The starting design was a nanobody (VHH) modelled against a bacterial DUF4186 domain-containing protein. It sat across a largely helical surface, with CDR2 supplying most of the contacts. All effects on binding described here, like the structures behind them, were computed and not measured.

Target sequence: MLAHEEWLKIDLFTRIERSDFRMRFVPREADKQYVREKGLSVVQKHAEDFVKKRLAPAHPKNDGKQTPMRGAPKGHPVFLAQHATATCCRGCLEKWHGIPQGRELTEEEQKYVVDVLMKWIKRWQ

Starting design: DVQLQESGGGLVQAGGSLRLSCAASGSIASMIQSGWWRQAPGKEREFVARIFINGITSLADSVKGRFTISIDSAENTLALQMNRLKPEDTAVYYCFAFNGRQYWGQGTQVTVSS

The two are predicted to dock like this:
Amino acid sequence: MLAHEEWLKIDLFTRIERSDFRMRFVPREADKQYVREKGLSVVQKHAEDFVKKRLAPAHPKNDGKQTPMRGAPKGHPVFLAQHATATCCRGCLEKWHGIPQGRELTEEEQKYVVDVLMKWIKRWQ
Amino acid sequence: DVQLQESGGGLVQAGGSLRLSCAASGSIASMIQSGWWRQAPGKEREFVARIFINGITSLADSVKGRFTISIDSAENTLALQMNRLKPEDTAVYYCFAFNGRQYWGQGTQVTVSS
């Protein structure tokens, strides 16, 4: 729908950039190196798996407290992106993305979340 | 604040088509998501269709293959094309948009006769 550059100017990323809390989840060199070495295709597959297994269930255990706050090497760059983009828990998805809690994420909603994550991660390059 | 106004509802025979339109006072294309919900008498409001800001769409199972959601950025409208309508689709249809706050239209009646 929107070009990549226009997507970056939309209300969501503007709101993220104004949040002191969200802006704490910035990549370190280890995260950037992980993305370069693995490549965006592999990182996207990791994001898809994390979203499907950890975020998509109707009632995820601890509602987002399962998403670690650490990037590479001890955690994963996708986890940093999830906290930065408010896709780390079902409460955040509802507040920031308008996706209701209480039911499993549809495949389309999972694809939306992955697209948000990958567009955010691409900004690191 | 964004105001939403639905149009295009009415009475249609089963098997027929209707196109709902939702005019917005603010940019619909910049909303994180926008979509349609409906409420039949005696039932809770239920999800029909949504389109995310990145163009990904999601539809309720009961309407997949029959309904299509789209945004016309130039006209600043959200549309719902409803084909092969069934009596079970009879409801008030509400336009919805979200940008951190929820915005709802007043609703438009769709009645599908057998």

Residues are numbered sequentially along each chain, without an antibody scheme. In CDR2, Phe52 and Ile56 lay against target Tyr112, and Ile53 against target Trp7 and Ile10. Binder Arg50 formed a salt bridge with target Glu109, and binder Asn54 a hydrogen bond with target Asp115. Ile32 and Gln33 of CDR1 joined Phe98 of CDR3 around target His97. Each design was made from, and compared with, the best so far, termed the incumbent. Mutations always refer to the binder.

## Design 1: positions 51 and 52

The first design combined p.Ile51Pro and p.Phe52Gln. Ile51 had rested on target Met1, and Phe52 on target Ile99, Glu109 and Tyr112. With both introduced, predicted affinity fell sharply, and the starting design was retained. The variant could not be placed reliably. Proline may have distorted the strand entering CDR2, while glutamine removed an aromatic packing surface.

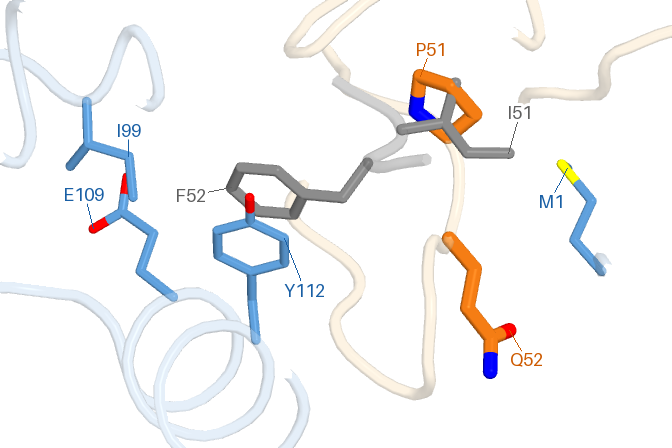
Overlay of p.Ile51Pro and p.Phe52Gln on the earlier pose, with old side chains gray, new ones orange, and target Met1, Ile99, Glu109 and Tyr112 blue. Here and below, any dashes link polar atoms that lie close in one sampled model; the description keeps to bonds found in a majority of the models.

## Design 2: positions 52 and 55

Here p.Phe52Tyr added a hydroxyl to the ring lying against target Ile99, Glu109 and Tyr112, and p.Gly55Thr replaced a glycine that grazed target Met1. In predicted binding, the variant was severely impaired, and it was discarded. No dependable arrangement emerged. The hydroxyl may have lacked room, or the turn may have needed the backbone freedom of glycine.

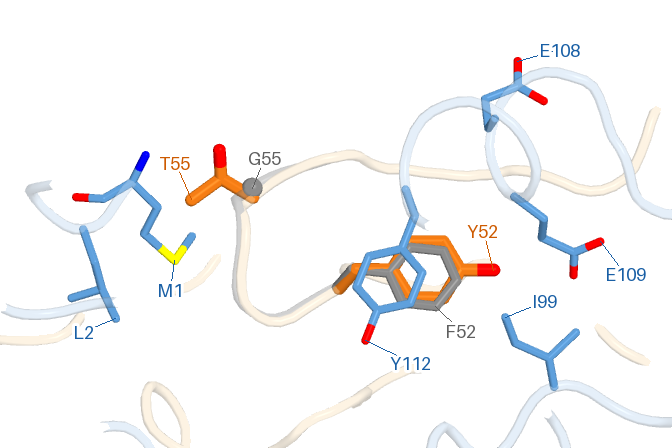
Overlay of p.Phe52Tyr and p.Gly55Thr on the earlier pose, near target Met1, Ile99, Glu109 and Tyr112.

## Design 3: position 101

The mutation p.Arg101Lys altered a CDR3 residue with no persistent target contact. The model expected binding to hold, and the incumbent stayed. Lysine likewise made no lasting contact, which probably explains why exchanging one cation for another mattered little.

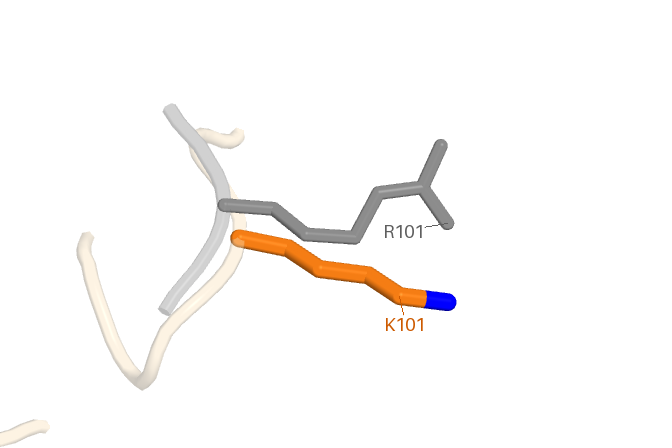
The p.Arg101Lys site, with no target residue close enough to be drawn.

## Design 4: positions 50 and 54

The pair p.Arg50Glu and p.Asn54Asp introduced acidic side chains. Arg50 had paired with target Glu109, though close to the like charge of target Arg103; Asn54 had touched target Trp7 and hydrogen-bonded to target Asp115. With these mutations, affinity was predicted to decrease greatly, and neither was kept. The binding geometry was uncertain, but repulsion from target Glu109 and Asp115 plausibly outweighed any attraction to Arg103.

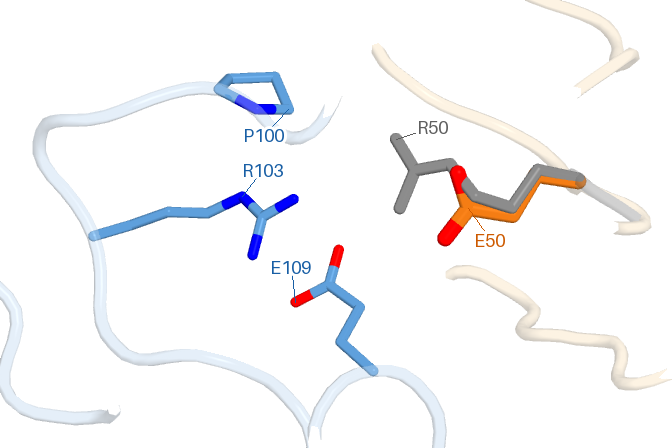
Overlay of p.Arg50Glu on the earlier pose, near target Pro100, Arg103 and Glu109.

## Design 5: position 98

The mutation p.Phe98Tyr modified the ring that lay against target Trp96, His97 and Gly98. With tyrosine introduced, modelled affinity fell, so phenylalanine remained. The complex was too uncertain to assign contacts. The hydroxyl may have been difficult to accommodate against this stretch of target backbone.

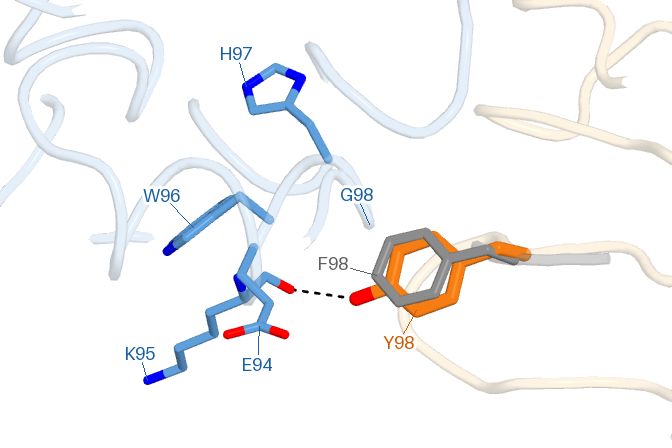
The p.Phe98Tyr site beside target residues Glu94 to Gly98.

## Design 6: positions 50 and 98

In this design, p.Arg50Lys changed the partner of target Glu109, and p.Phe98Lys replaced the ring on target Trp96, His97 and Gly98. Computed binding was heavily impaired, and the incumbent stood. No trustworthy placement was found. Because position 50 kept its charge, replacing a flat ring with a flexible cation seemed the more disruptive change, although the effects were not separated.

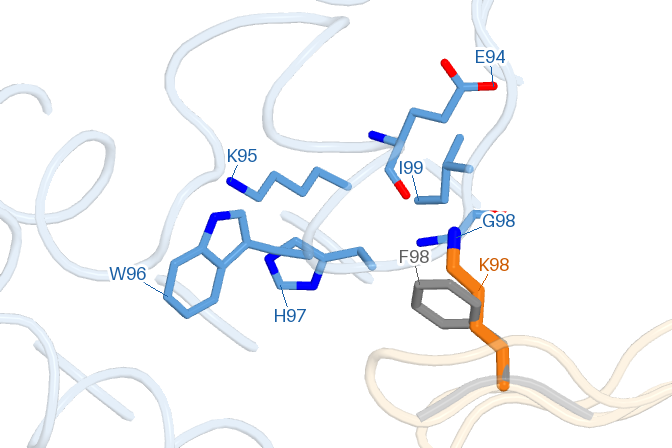
Overlay of p.Phe98Lys on the earlier pose, beside target residues Glu94 to Ile99.

## Design 7: positions 54 and 57

Next came p.Asn54Ser with p.Thr57Asn. Asn54 had engaged target Trp7 and Asp115, whereas Thr57 only brushed target Glu108. The model expected binding to fall steeply, and both mutations were dropped. The binder's orientation was unresolved. Serine may have been too short to reach target Asp115, though losing the strand-favoring threonine could also have contributed.

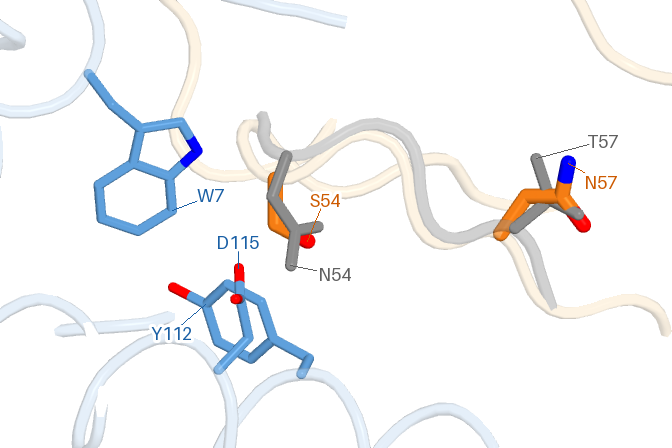
Overlay of p.Asn54Ser and p.Thr57Asn on the earlier pose, near target Trp7, Tyr112 and Asp115.

## Design 8: position 51

The mutation p.Ile51Leu moved the branch point of a side chain that touched target Met1. After this exchange, affinity was predicted to stay about level, and isoleucine was retained. Leucine made no stable target contact, suggesting that packing against the target's N-terminus contributed little.

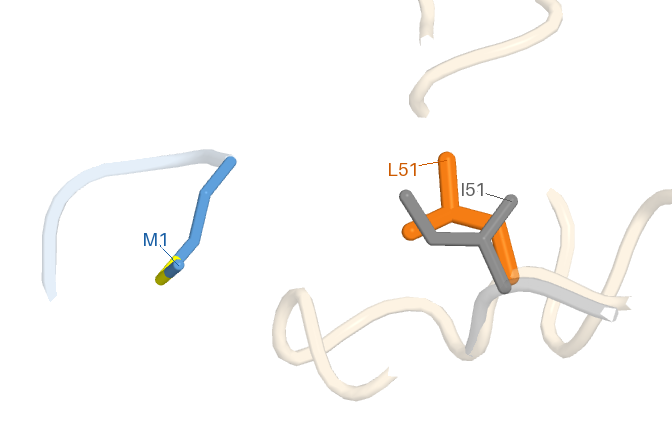
The p.Ile51Leu site beside target Met1.

## Design 9: positions 32 and 58

Here p.Ile32Val shortened a residue resting on target Leu12 and His97, while p.Ser58Asn enlarged one that skimmed target Thr106 and Glu108. With both introduced, predicted affinity rose, and this design became the incumbent. Val32 kept the same partners, Asn58 additionally grazed target Glu109, and binder Asn54 now packed against target Asp115. Valine may have fitted more comfortably, but neither mutation could be credited alone.

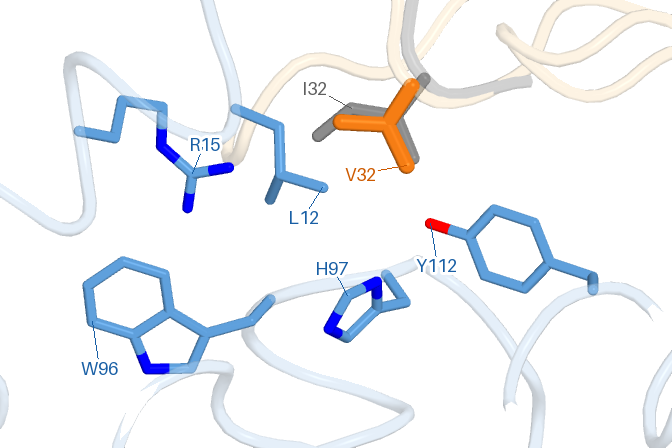
The p.Ile32Val site among target Leu12, Arg15, Trp96, His97 and Tyr112.

## Design 10: positions 54 and 55

This design paired p.Asn54Asp with p.Gly55Phe. Asn54 had lain against target Trp7 and Asp115, hydrogen-bonding to the latter, and Gly55 had scarcely reached target Met1. In modelled binding, the variant was greatly impaired, and it was set aside. It yielded no convincing complex. Aspartate would have replaced a hydrogen-bond donor with a charge repelled by target Asp115, and phenylalanine may have strained the turn.

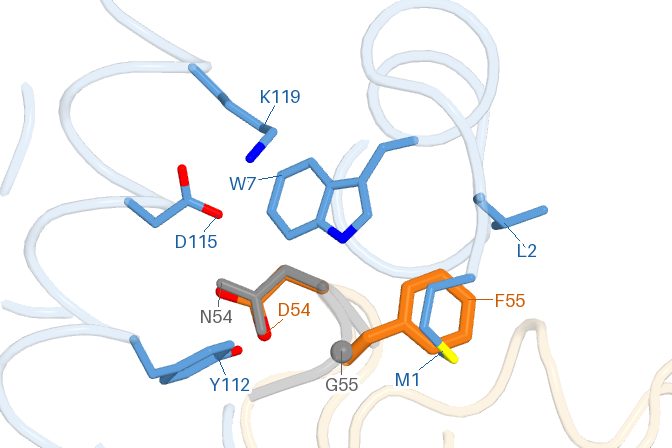
Overlay of p.Asn54Asp and p.Gly55Phe on the earlier pose, near target Met1, Trp7, Tyr112 and Asp115.

## Design 11: position 53

The mutation p.Ile53Phe replaced a residue that contacted target Trp7 and Ile10 and, in the incumbent, made a backbone hydrogen bond to Trp7. The model expected binding to rise substantially, and the variant became the incumbent.

Phe53 still touched target Trp7 and Ile10, but also reached target Phe13, Tyr112 and Val116. Binder Ser30 gained a backbone-to-backbone hydrogen bond with target Asp11. Packing was lost between binder Phe52 and target Glu109, and between binder Asn54 and target Trp7 and Asp115. The larger ring probably filled a hydrophobic pocket between helices that isoleucine had only partly occupied, outweighing those losses.

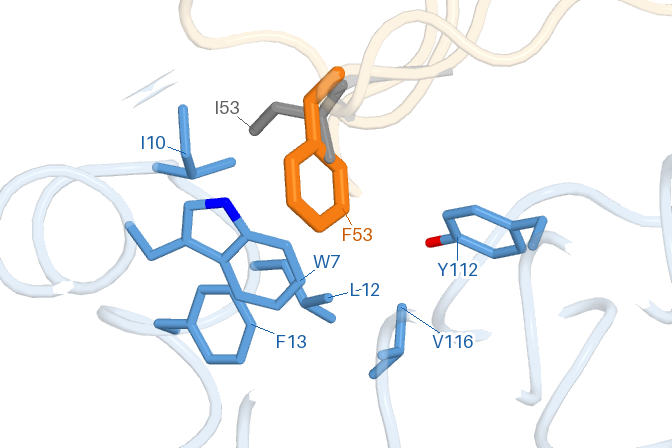
The p.Ile53Phe site among target Trp7, Ile10, Leu12, Phe13, Tyr112 and Val116.

## Design 12: positions 50 and 53

Here p.Arg50Lys altered the residue bridging to target Glu109, and p.Phe53Met replaced the ring among target Trp7, Ile10, Phe13, Tyr112 and Val116. With this pair, affinity was expected to decrease markedly, and the incumbent was kept. Lys50 preserved the salt bridge, still near target Arg103, and binder Phe52 regained contact with target Glu109. Met53, however, touched only target Leu12. The vacated pocket was the likelier cause, although a cost from lysine was not excluded.

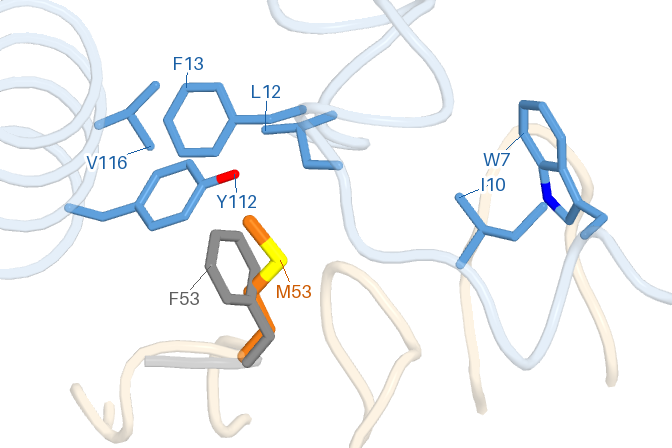
The p.Phe53Met site among target Trp7, Ile10, Leu12, Phe13, Tyr112 and Val116.

## Design 13: positions 58 and 98

The reversion p.Asn58Ser accompanied p.Phe98Ile. Asn58 had lightly touched target Thr106, Glu108 and Glu109, while Phe98 had covered target Trp96, His97 and Gly98. With both introduced, computed affinity fell sharply, and neither was carried forward. The binder could not be positioned with confidence. Branched isoleucine may have substituted poorly for a flat ring, with the reversion possibly adding to the loss.

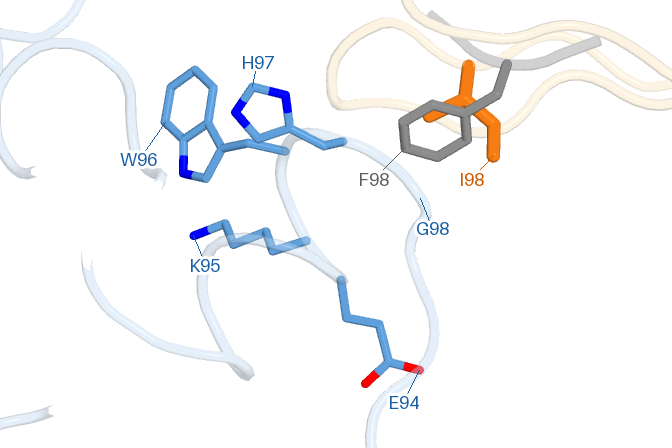
The p.Phe98Ile site beside target residues Glu94 to Gly98.

## Design 14: positions 98 and 100

Within CDR3, p.Phe98Leu replaced the ring on target Trp96, His97 and Gly98, and p.Gly100Ala added a methyl where glycine had grazed target Arg15 and Lys95. Predicted binding was impaired, leaving the incumbent in place. Leu98 made only glancing contact with target His97 and Gly98. Ala100 packed against target Arg15 and binder Asn54 against target Asp115, while binder Phe53 lost target Trp7. The new contacts apparently did not repay the reduced packing.

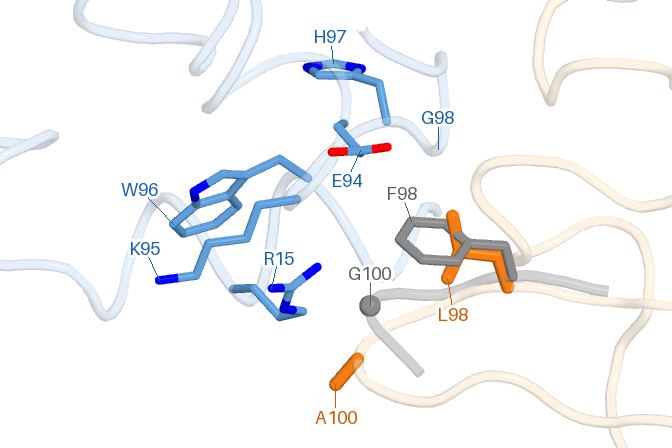
The p.Phe98Leu and p.Gly100Ala sites beside target Arg15 and Glu94 to Gly98.

## Design 15: positions 32 and 58

This design joined p.Val32Leu to p.Asn58Lys. Val32 had sat against target Leu12 and His97, with Asn58 at the fringe of target Thr106, Glu108 and Glu109. The model expected binding to fall greatly, and the pair was rejected. No reliable interface was obtained. Since lysine might have suited the nearby glutamates, crowding by leucine was a plausible but unproven explanation.

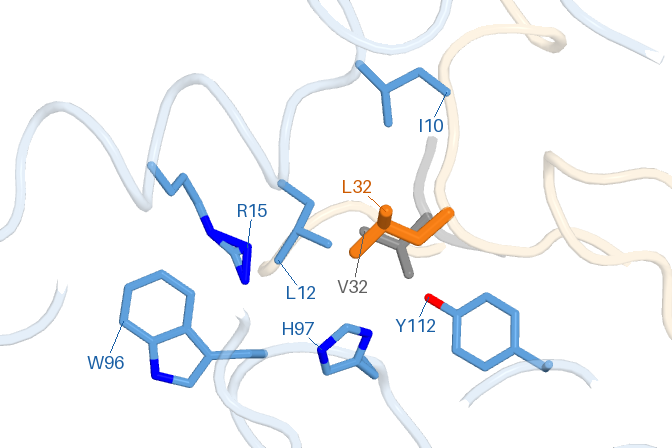
The p.Val32Leu site among target Ile10, Leu12, Arg15, Trp96, His97 and Tyr112.

## Design 16: positions 58 and 101

Here p.Asn58Val was combined with p.Arg101Lys. Asn58 had brushed target Thr106, Glu108 and Glu109, whereas Arg101 had no consistent partner. With these mutations, affinity was predicted to increase, and both passed into a new incumbent. Val58 kept the same faint contacts, Lys101 remained unengaged, and binder Phe53 lost its packing against target Trp7. The contacts therefore did not explain the gain. The earlier neutrality of p.Arg101Lys pointed tentatively to valine, which may have stabilized its β-strand.

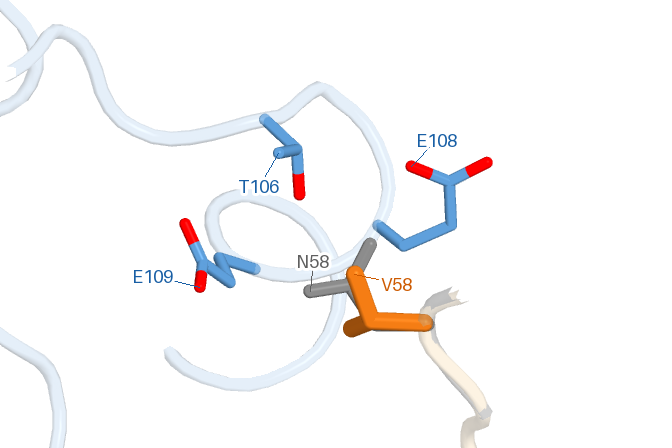
The p.Asn58Val site beside target Thr106, Glu108 and Glu109.

## Design 17: positions 32 and 57

The mutations p.Val32Trp and p.Thr57His placed rings where valine had met target Leu12 and His97 and threonine had skimmed target Glu108. With both introduced, predicted affinity fell steeply, and the incumbent remained. The mode of binding was left uncertain. Tryptophan was probably too bulky for its site, though histidine may have shared responsibility.

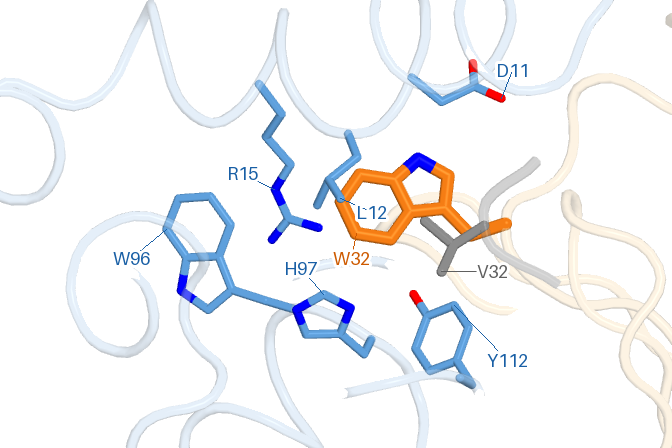
The p.Val32Trp site among target Asp11, Leu12, Arg15, Trp96, His97 and Tyr112.

## The resulting interface

Design 16 was the best overall, with predicted binding far better than that of the starting design and a confidently modelled interface. Relative to the start, it carried p.Ile32Val, p.Ile53Phe, p.Ser58Val and p.Arg101Lys.

Final design: DVQLQESGGGLVQAGGSLRLSCAASGSIASMVQSGWWRQAPGKEREFVARIFFNGITVLADSVKGRFTISIDSAENTLALQMNRLKPEDTAVYYCFAFNGKQYWGQGTQVTVSS

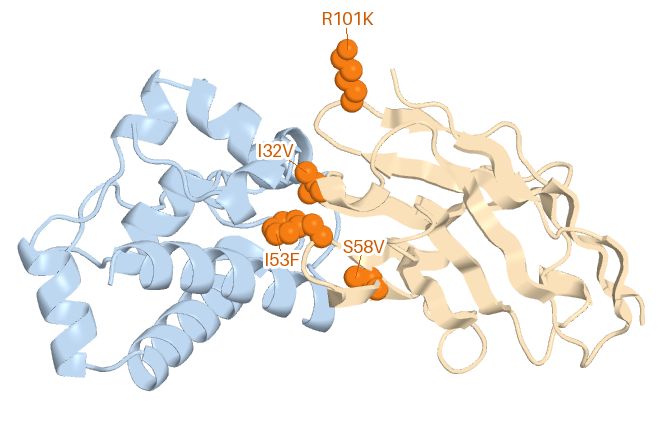
The whole final complex, with the target pale blue, the binder pale orange, and side chains differing from the start shown as orange spheres.

The predictions favored an interface built on binder phenylalanines. Phe53, the clearest individual gain, occupied the pocket formed by target Ile10, Phe13, Tyr112 and Val116. Phe52 lay against target Ile99, Glu109 and Tyr112, supported by binder Ile56 on target Glu108, Lys111 and Tyr112. Phe98 covered target Trp96 to Gly98, where even tyrosine was disfavored. Nearby, a small β-branched residue at binder position 32 suited target Leu12 and His97.

Around this core, the favored binder met target acids with a cation or hydrogen-bonding groups: Arg50 for target Glu109, Asn54 for target Asp115, and Ser30 and Asn99 for target Asp11. Binder Gln33 hydrogen-bonded to the backbone of target His97 and Gly98. Binder positions 30, 33, 56 and 99 were never varied, so their roles rested on modelled contacts alone. Positions 51 and 101 tolerated conservative exchanges, and valine appeared preferable at peripheral position 58.

Although much of the evidence came from paired mutations, the predictions argued against acids at binder positions 50 and 54, serine at 54, leucine or tryptophan at 32, proline at 51, and replacement of Gly55 or Thr57. Above all, they favored keeping phenylalanine at positions 52, 53 and 98.